# Reading a nanobody interface on a Bacteroidota esterase

The surface covered by this nanobody lay on an esterase family protein from Bacteroidota. It took in strands near the start of the target chain, a loop leading out of them, and the end of a neighbouring helix.

Target sequence: MYYQELTRGMAITDEVLTIHSTFLNREVTCSLLVPESLDELNKISLLLLNDGQELENLKLKTTLENLYNNQQIVPVLVAAIHANEERIQEYGVSGTPDFKGRGSKASAYTSFITQELLPKLQELVGLKTFNNIAFAGFSLGGLSALDIVWNNPQMFNKAGAFSGSFWWRSKDLNDGYDEAQDRIMHKMIGQKKHQPGLKFWFQTGTKDETADRNHNGIIDSLDDTVDLIKTLRHKGYDAWKDIQYLEVVNGQHNIETWSKAMPKFLRWAFSK

Starting nanobody (VHH) sequence: EVQLVESGGGLVQAGGSLRLSCVASGIDFSKFPVAWYRQPPGNERDWVATILGGSTLYADSVKGRFTVSRDNAKNTLYLQMNSLEPEDTATYYCWDANNDIWGQGTLVTVSS

The two are predicted to dock like this:
């Protein structure tokens, strides 16, 4: 266990890690944010973050510096994975493309994370242990992060989804769509066993979108997220210990809203 | 073409010191994570030390005895090995994590 007083004034360095992925058949760039005190730890907290190309716009380094100065989180190694033009195909739910065939490479992305990225990060830190691994993302990247964590509970501890794309569906709305059966993430979680040790963080903005499929006066992103939380609770996840939900009044589907929510996610994931 | 060349190995008495060098060409060592590994005779490679961002990380077995450093002007990674023990006998490799490239290795033999 790491002492909180070691984080005051902690320096964070930026570094770039590039991996040739055989699964994705491309170079993948990861931006690393490395806390100065990493060598003092035998057990390392790790954050994987989708959409690493947005790291500066998220102001994540400044956010971490402020949290360290206020002694609110333990030191965290961040690996922010850059997307490229393949984003819509690489994110998604492994093995289950949506109704337009999007997410067709989600299985390959999962293999990149579990078989290429995580082992490379482990090689860099030697015999130290990643004992608290959270994986987070935004929109489709939030769906992707949740999918990977849910299906790999032996490797991950926590998933974070900011404005997650939980509308992801197997049928078009005009093609016999059934809300209970065709939302891909809800169905997958509903069909699988409780995964002990996992915890989940969700954020929505009340202005994320304008669509309202069931005409109940609540936008789809809020409905889809709340329904997913209900599905997790039916699996036995405790609403207070295992699940956190942040609804941002007037929050939008954008980096500004997500950046403002980030400190709450980080405190949830990496407080003592 | 990226190349890594280790040097400075040799035979040394227990309690002695050696400094290993790894000279890189084709990349700028100052920008990427780099590490030392070693392979004892008949065994798998063991992690020794890493430079990652502003942090230097060490295996417990070498901590306090070995120091990793980098000379950016010479594009060279160093491993200073003090208080050497027979268990430190191994071929030592430097590793460029970005390109996933290993050097050819330099043999260190520590006699009792």
């Amino acid at each position: 266990m790491y002492y909180q007083e070691l984080t005051r004034g902690m320096a964070i360095t930026d570094e770039v890690l590039t991996i040739h992925s055989t699964f994705l058949n491309r170079e993948v760039t990861c931006s690393l944010l490395v806390p100065e005190s990493l060598d003092e730890l035998n057990k390392i907290s790790l954050l994987l973050l989708n959409d690493g190309q947005e790291l500066e716009n998220l102001k994540l380094k400044t956010t971490l510096e402020n949290l360290y100065n206020n002694q609110q989180i333990v030191p965290v190694l961040v690996a922010a994975i850059h997307a490229n033009e393949e984003r819509i195909q690489e994110y998604g739910v492994s093995g289950t493309p949506d109704f337009k065939g999007r997410g067709s490479k989600a299985s390959a992305y999962t293999s990149f994370i579990t078989q290429e990225l995580l082992p490379k990060l482990q090689e860099l830190v030697g015999l130290k242990t990643f004992n608290n691994i959270a994986f987070a993302g935004f929109s489709l990247g939030g769906l992707s992060a949740l999918d990977i964590v849910w299906n790999n509970p032996q490797m991950f501890n926590k998933a974070g989804a900011f404005s997650g794309s939980f509308w992801w569906r197997s049928k078009d709305l005009n093609d016999g769509y059934d809300e209970a059966q065709d939302r891909i993430m809800h169905k997958m979680i509903g069909q699988k066993k409780h995964q002990p040790g996992l915890k989940f963080w969700f954020q929505t903005g009340t202005k994320d979108e304008t669509a309202d499929r069931n005409h109940n006066g609540i936008i789809d992103s809020l409905d889809d997220t709340v329904d997913l939380i209900k599905t997790l609770r039916h699996k036995g996840y405790d609403a207070w210990k295992d699940i956190q939900y942040l609804e941002v009044v007037n929050g939008q589907h954008n980096i500004e809203t997500w950046s403002k929510a980030m400190p709450k996610f980080l405190r949830w994931a990496f407080s003592k | 073409e990226v190349q890594l060349v280790e040097s400075g190995g040799g035979l040394v008495q227990a309690g002695g010191s050696l400094r290993l060098s790894c000279v890189a060409s084709g990349i700028d060592f100052s920008k990427f994570p780099v590490a030392w590994y070693r392979q004892p005779p008949g065994n798998e490679r063991d992690w020794v030390a890493t430079i990652l961002g502003g942090s230097t990380l060490y295996a417990d077995s070498v901590k306090g005895r070995f120091t990793v450093s980098r000379d950016n002007a010479k594009n060279t990674l160093y491993l200073q090995m003090n208080s050497l023990e027979p268990e430190d006998t191994a071929t030592y490799y430097c590793w460029d994590a970005n390109n996933d490239i290993w050097g050819q290795g330099t043999l260190v033999t520590v006699s009792s």

All structures and binding outcomes described here were computed, and none was measured. Residues are numbered sequentially along each chain, not by an antibody scheme.

In the starting model, the binder's CDR2 lay against the target's strands and loop, around E15, V34 and L38. CDR3 reached from target L17 and T18 to the helix bearing K120, E123 and L124. Each variant was compared with the template, meaning the best design up to that point.

## 1. L52N

The L52N variant was expected to bind the target far more weakly than the starting template. Binder L52, in CDR2, had rested against target V34, whereas the asparagine variant could not be placed reliably on the target. Asparagine is close to leucine in size but polar, so the likely problem was an amide in a hydrophobic neighbourhood. Leucine stayed.

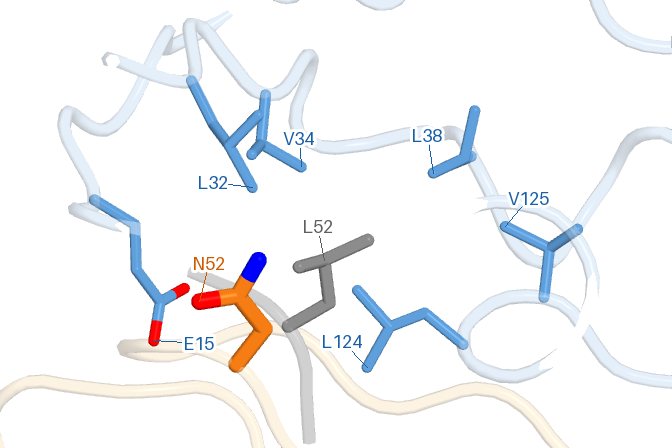
L52N is laid onto the earlier design's pose, with the old side chain gray, the new one orange, and target E15, L32, V34, L38, L124 and V125 blue. These views use one predicted model apiece and draw its polar contacts as dashes; only those that persist from model to model count as bonds in the text.

## 2. K31Q

Consider K31Q, which worsened predicted binding. Binder K31, in CDR1, only grazed target E15 and V16, and the glutamine variant gave no trustworthy complex. Losing a positive charge near the acidic E15 may have mattered, but such light contact did not really explain the result. The template kept its lysine.

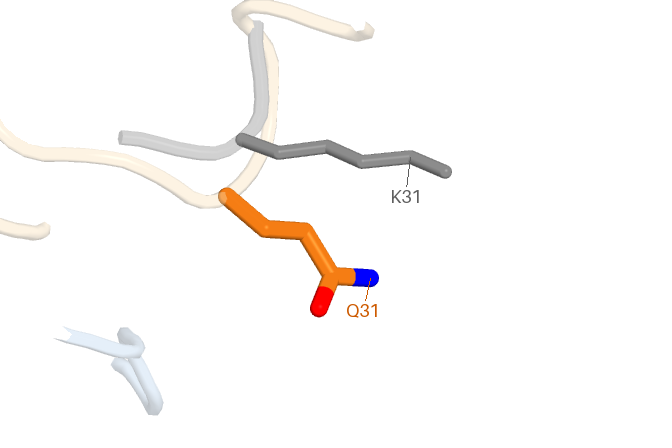
K31Q is shown in close-up, with no target residue near enough to be drawn.

## 3. G54E

The computed outcome for G54E, set against the template, was a loss. The backbone of binder G54, in CDR2, had formed a hydrogen bond with target T13; with glutamate, the binding arrangement became uncertain. One plausible cause was repulsion between the new carboxylate and nearby target E36. The substitution was dropped.

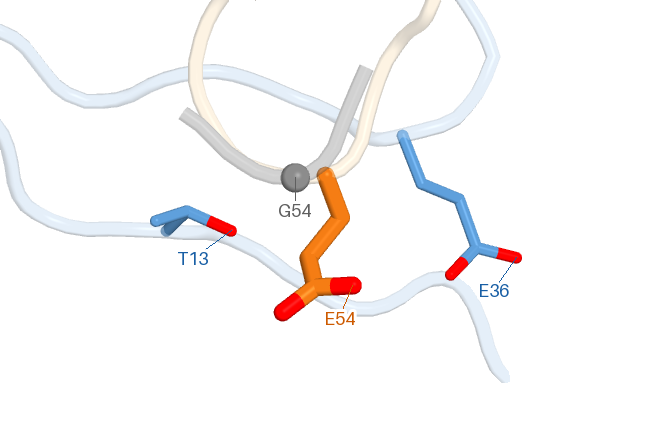
G54E appears beside target T13 and E36.

## 4. A97T

Modelled next was A97T, and it appeared to impair binding. Binder A97, in CDR3, had hydrogen-bonded through its backbone to target K120 while touching L124. No dependable placement emerged for the variant. Threonine branches right beside the backbone and may have crowded this close approach to the helix. Alanine was retained.

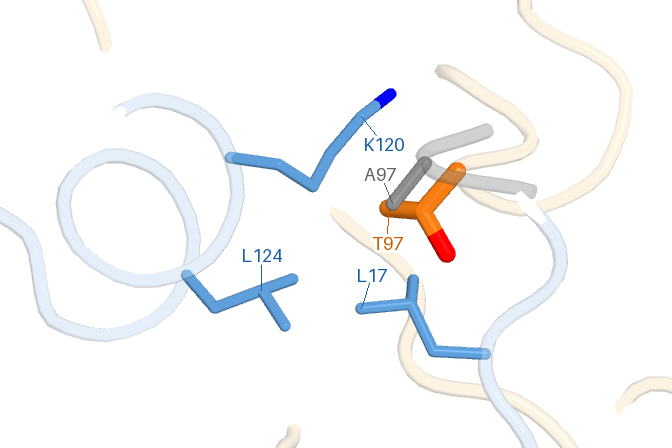
A97T is shown with target L17, K120 and L124.

## 5. S55L

The model suggested that S55L enhanced recognition of the target. Binder S55, in CDR2, had hydrogen-bonded to the backbone of target P35 and E36. Leucine gave up those bonds and lay along V34, E36, S37 and L38. Elsewhere, binder P33 lost contact with target E15, and binder L57 and Y58 lost theirs with target D39.

Surface hydrogen bonds compete with water and often yield little net benefit, so covering the nonpolar V34 and L38 was probably worth more. This variant became the template.

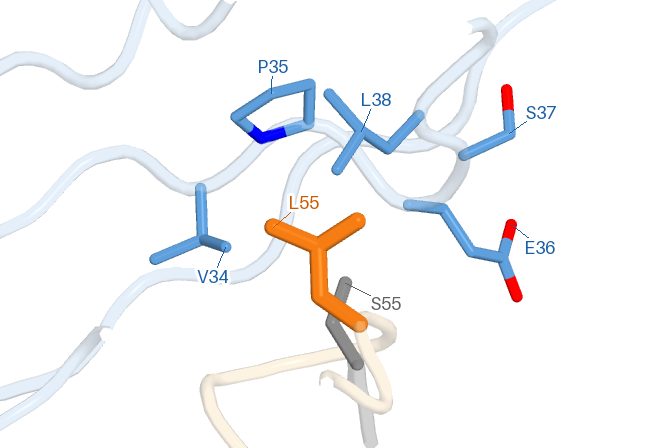
S55L is drawn against target V34, P35, E36, S37 and L38.

## 6. N98S

The N98S variant was expected to bind more tightly than the template. Binder N98, in CDR3, had touched target L17 and T18 and hydrogen-bonded to the T18 backbone. Serine kept both interactions with T18 while letting go of L17. A shorter, less flexible side chain may have made the same bond at a lower cost. N98S was carried forward alongside S55L.

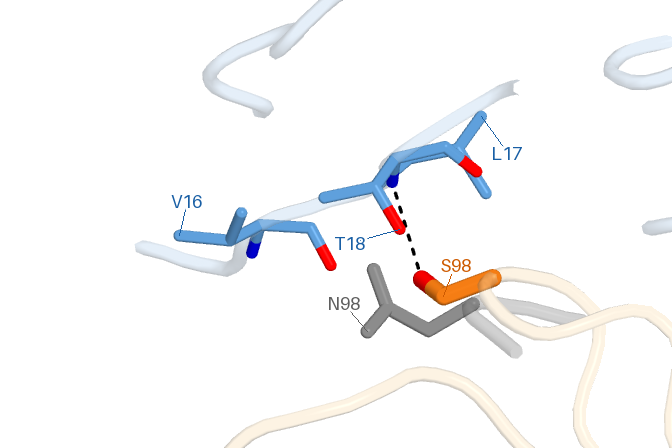
N98S appears next to target V16, L17 and T18.

## 7. G53P

Consider G53P, which sharply worsened predicted binding. Binder G53, in CDR2, had made a backbone hydrogen bond to target E15, and the proline variant found no convincing position on the target. Proline lacks a backbone amide hydrogen and cannot adopt many conformations open to glycine, so it could have broken the bond, distorted the loop, or both. Glycine stayed.

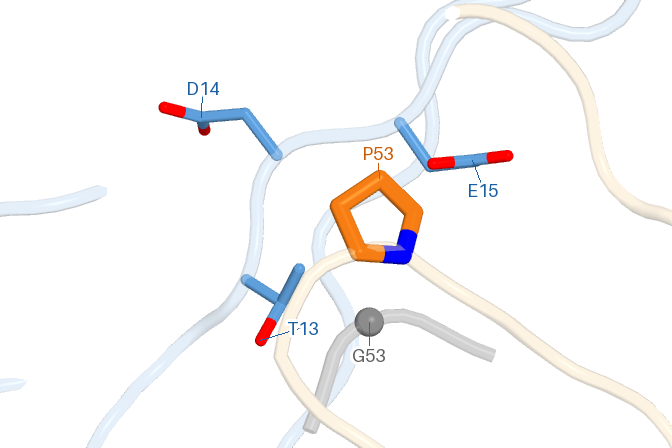
G53P is shown with target T13, D14 and E15.

## 8. W95R

For W95R, the predicted outcome relative to the template was a loss. Binder W95, in CDR3, had lain across target K120, E123 and L124. Arginine formed a salt bridge with E123 but brought its positive charge close to K120. Binder D100 lost its own salt bridge to K120, and binder Y37 traded its bond to the E123 backbone for another with the same residue.

The new charge pair apparently could not make up for the repulsion, the broken bridge and the missing aromatic surface. Tryptophan was kept.

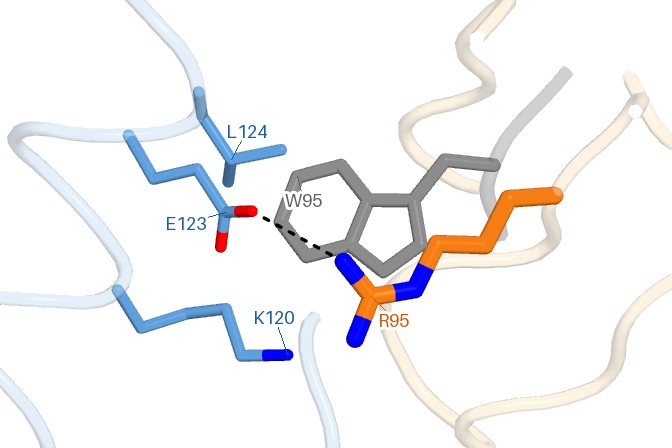
W95R is drawn with target K120, E123 and L124.

## 9. L52I

Modelled here was L52I, and it appeared to leave binding essentially unaffected. In this template, binder L52 touched target V34 and L77, while isoleucine reached only V34. Taken with the asparagine result, this suggested that hydrophobic character mattered more than exact branching. The template was unchanged.

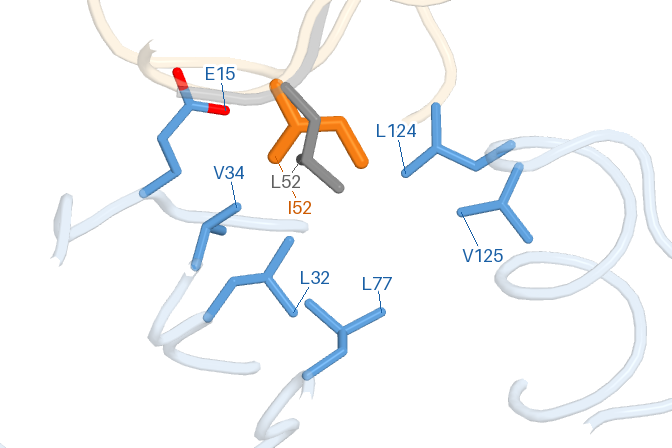
L52I appears among target E15, L32, V34, L77, L124 and V125.

## 10. S98Y

The model suggested that S98Y greatly hindered recognition of the target. Tyrosine spread over target V16, L17 and T18, but the hydrogen bond from binder S98 to the T18 backbone disappeared. Binder L52 gained contact with target L124, while binder F32 lost target V16, and binder R70 and D100 lost their salt bridges to target E15 and K120, respectively.

The bulky ring seemed both to sacrifice a useful bond and to unsettle the wider interface. Serine remained.

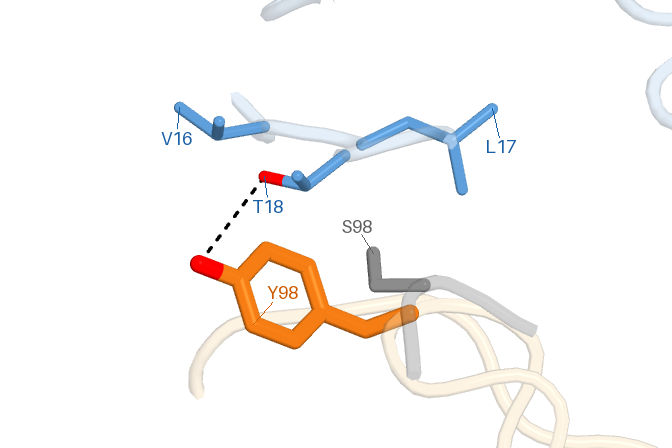
S98Y is shown against target V16, L17 and T18.

## 11. G54L

The G54L variant was expected to bind more tightly than the template. By this stage, binder G54 only brushed target T13 and E36, and leucine settled against both. Even polar residues offer carbon surface, such as the methyl of threonine and the methylenes of glutamate. Leucine probably used that surface without the charge penalty suspected for G54E. The substitution joined the template.

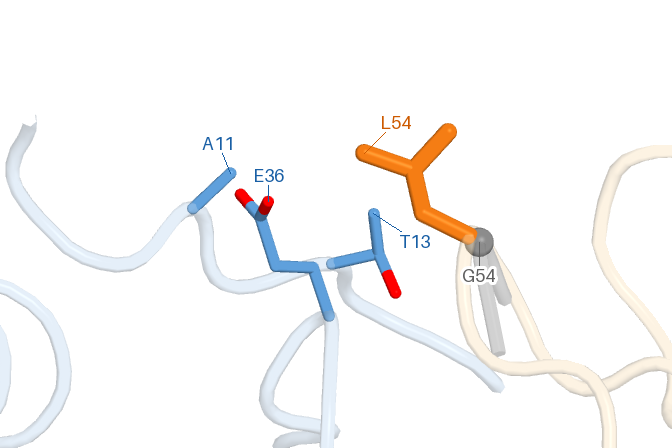
G54L is drawn with target A11, T13 and E36.

## 12. P33L

Consider P33L, which improved predicted binding. Binder P33, in CDR1, had been touching only target L124. Leucine kept that contact and also reached E15 and L17, spanning helix and strand. In exchange, binder K31 lost a backbone hydrogen bond to target V16, binder F32 lost contact with the same residue, and binder R70 lost its salt bridge to target E15.

Filling the space between two target leucines presumably outweighed those losses, although removing proline may also have relaxed the backbone. This variant became the template.

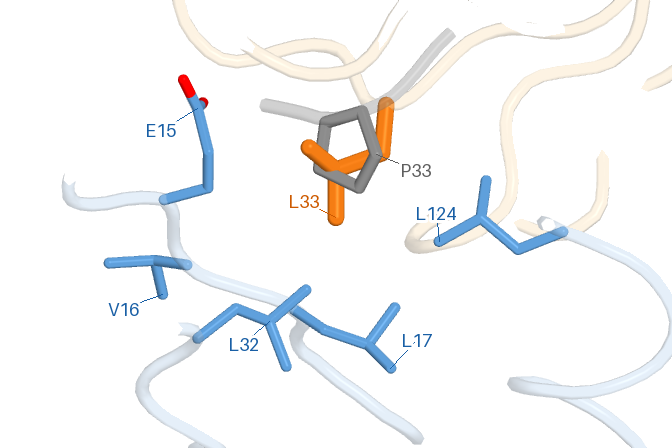
P33L appears among target E15, V16, L17, L32 and L124.

## 13. S98P

The computed outcome for S98P, compared with the template, was a large loss. Proline touched target L17 but gave up both the packing and the hydrogen bond that binder S98 had made with T18. In the framework, binder W47 exchanged contact with target L41 for K128.

Proline and tyrosine differ greatly in shape, yet both lost the bond to the T18 backbone, which pointed to that bond as important. Proline may also have strained CDR3. Serine was kept.

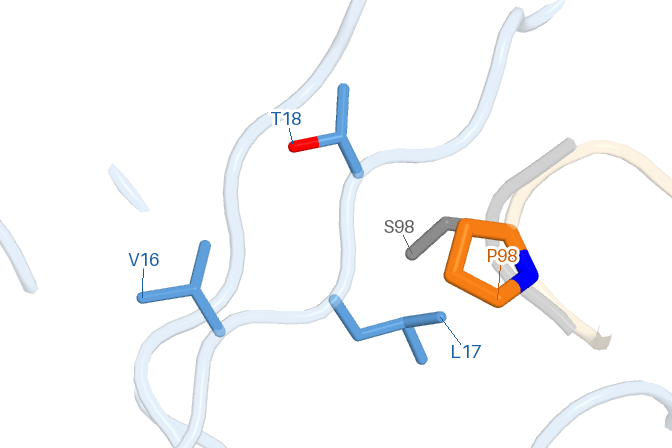
S98P is shown beside target V16, L17 and T18.

## 14. L55W

Modelled in this case was L55W, and it appeared to impair binding. Binder L55 had covered target V34, E36, S37 and L38. Tryptophan kept V34 and L38, left E36 and S37, reached P35, I44 and L77, and hydrogen-bonded to the P35 backbone.

These contacts looked favorable and did not explain the result. The large, rigid ring may simply have fitted the loop less comfortably. Leucine stayed.

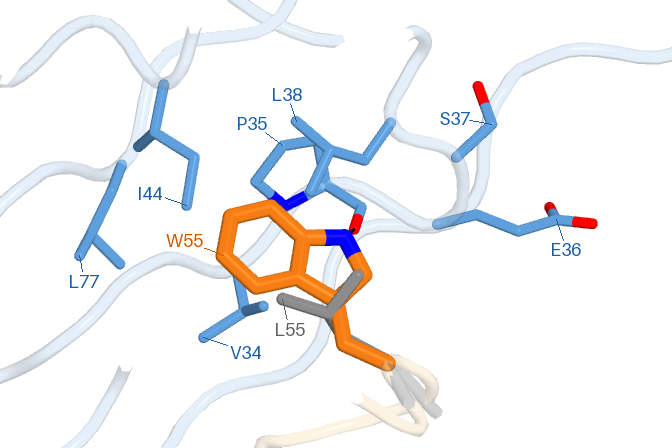
L55W is drawn with target V34, P35, E36, S37, L38, I44 and L77.

## 15. L54N

The model suggested that L54N made little difference to recognition of the target. Binder L54 had rested on target T13 and E36, and asparagine kept only T13. The position therefore did not seem to require a hydrophobic residue: a neutral side chain reaching T13 was apparently enough. The template retained leucine.

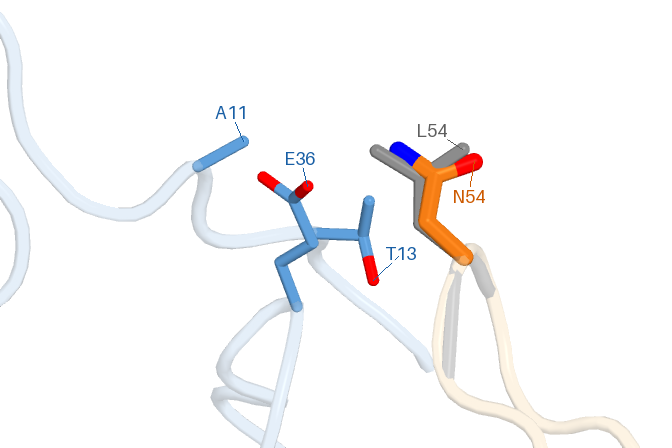
L54N appears with target A11, T13 and E36.

## 16. L52I

Made again on the updated template, the L52I variant was expected to bind about as tightly as its parent. Leucine and isoleucine at binder position 52 both touched target E15, V34 and L124, although binder W47 lost contact with target L41 in the variant. The two isomers again seemed interchangeable, and leucine was kept.

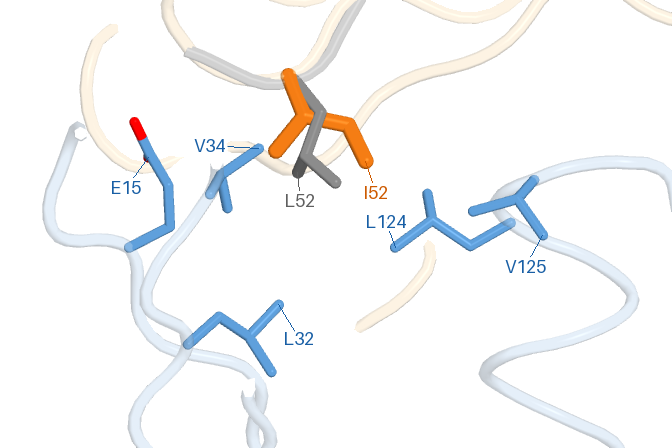
L52I is shown among target E15, L32, V34, L124 and V125.

## The resulting design and the target's preferences

The best design carried P33L, G54L, S55L and N98S. It was predicted to bind far better than the starting nanobody, and its interface was modelled with confidence.

Final sequence: EVQLVESGGGLVQAGGSLRLSCVASGIDFSKFLVAWYRQPPGNERDWVATILGLLTLYADSVKGRFTVSRDNAKNTLYLQMNSLEPEDTATYYCWDASNDIWGQGTLVTVSS

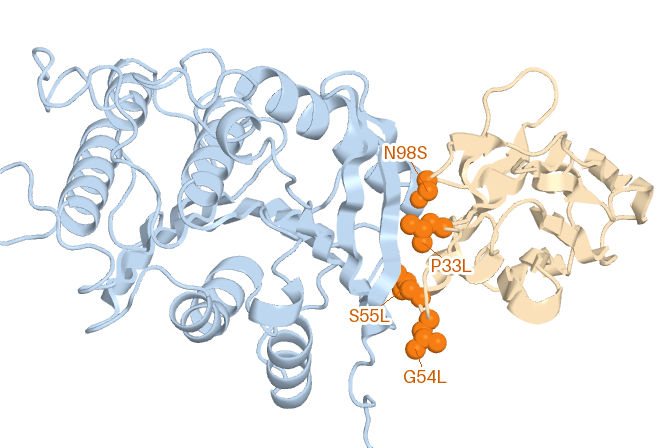
The whole final complex is shown with the target pale blue, the binder pale orange, and the side chains that differ from the start as orange spheres.

The predictions favored medium-sized aliphatic side chains over the target's hydrophobic residues. Leucine at binder position 33 bridged target L17 and L124, leucine or isoleucine at 52 covered V34 and L124, and leucine at 55 lay against V34 and L38. Binder position 54 did best with a neutral side chain, either leucine or asparagine, against target T13.

Around that packing, the models favored small binder residues making hydrogen bonds: G53 and A97 through their backbones to target E15 and K120, and S98 to the backbone of target T18. On the helix, they preferred the broad ring of binder W95. Binder Y37, W47, T50, L57 and D100 also supported the interface but were never varied.

In the binder, the predictions argued against a polar amide at 52, negative charge at 54, arginine at 95 and glutamine in place of K31. They also disfavored proline at 53 or 98, large aromatic rings at 55 or 98, and threonine at 97.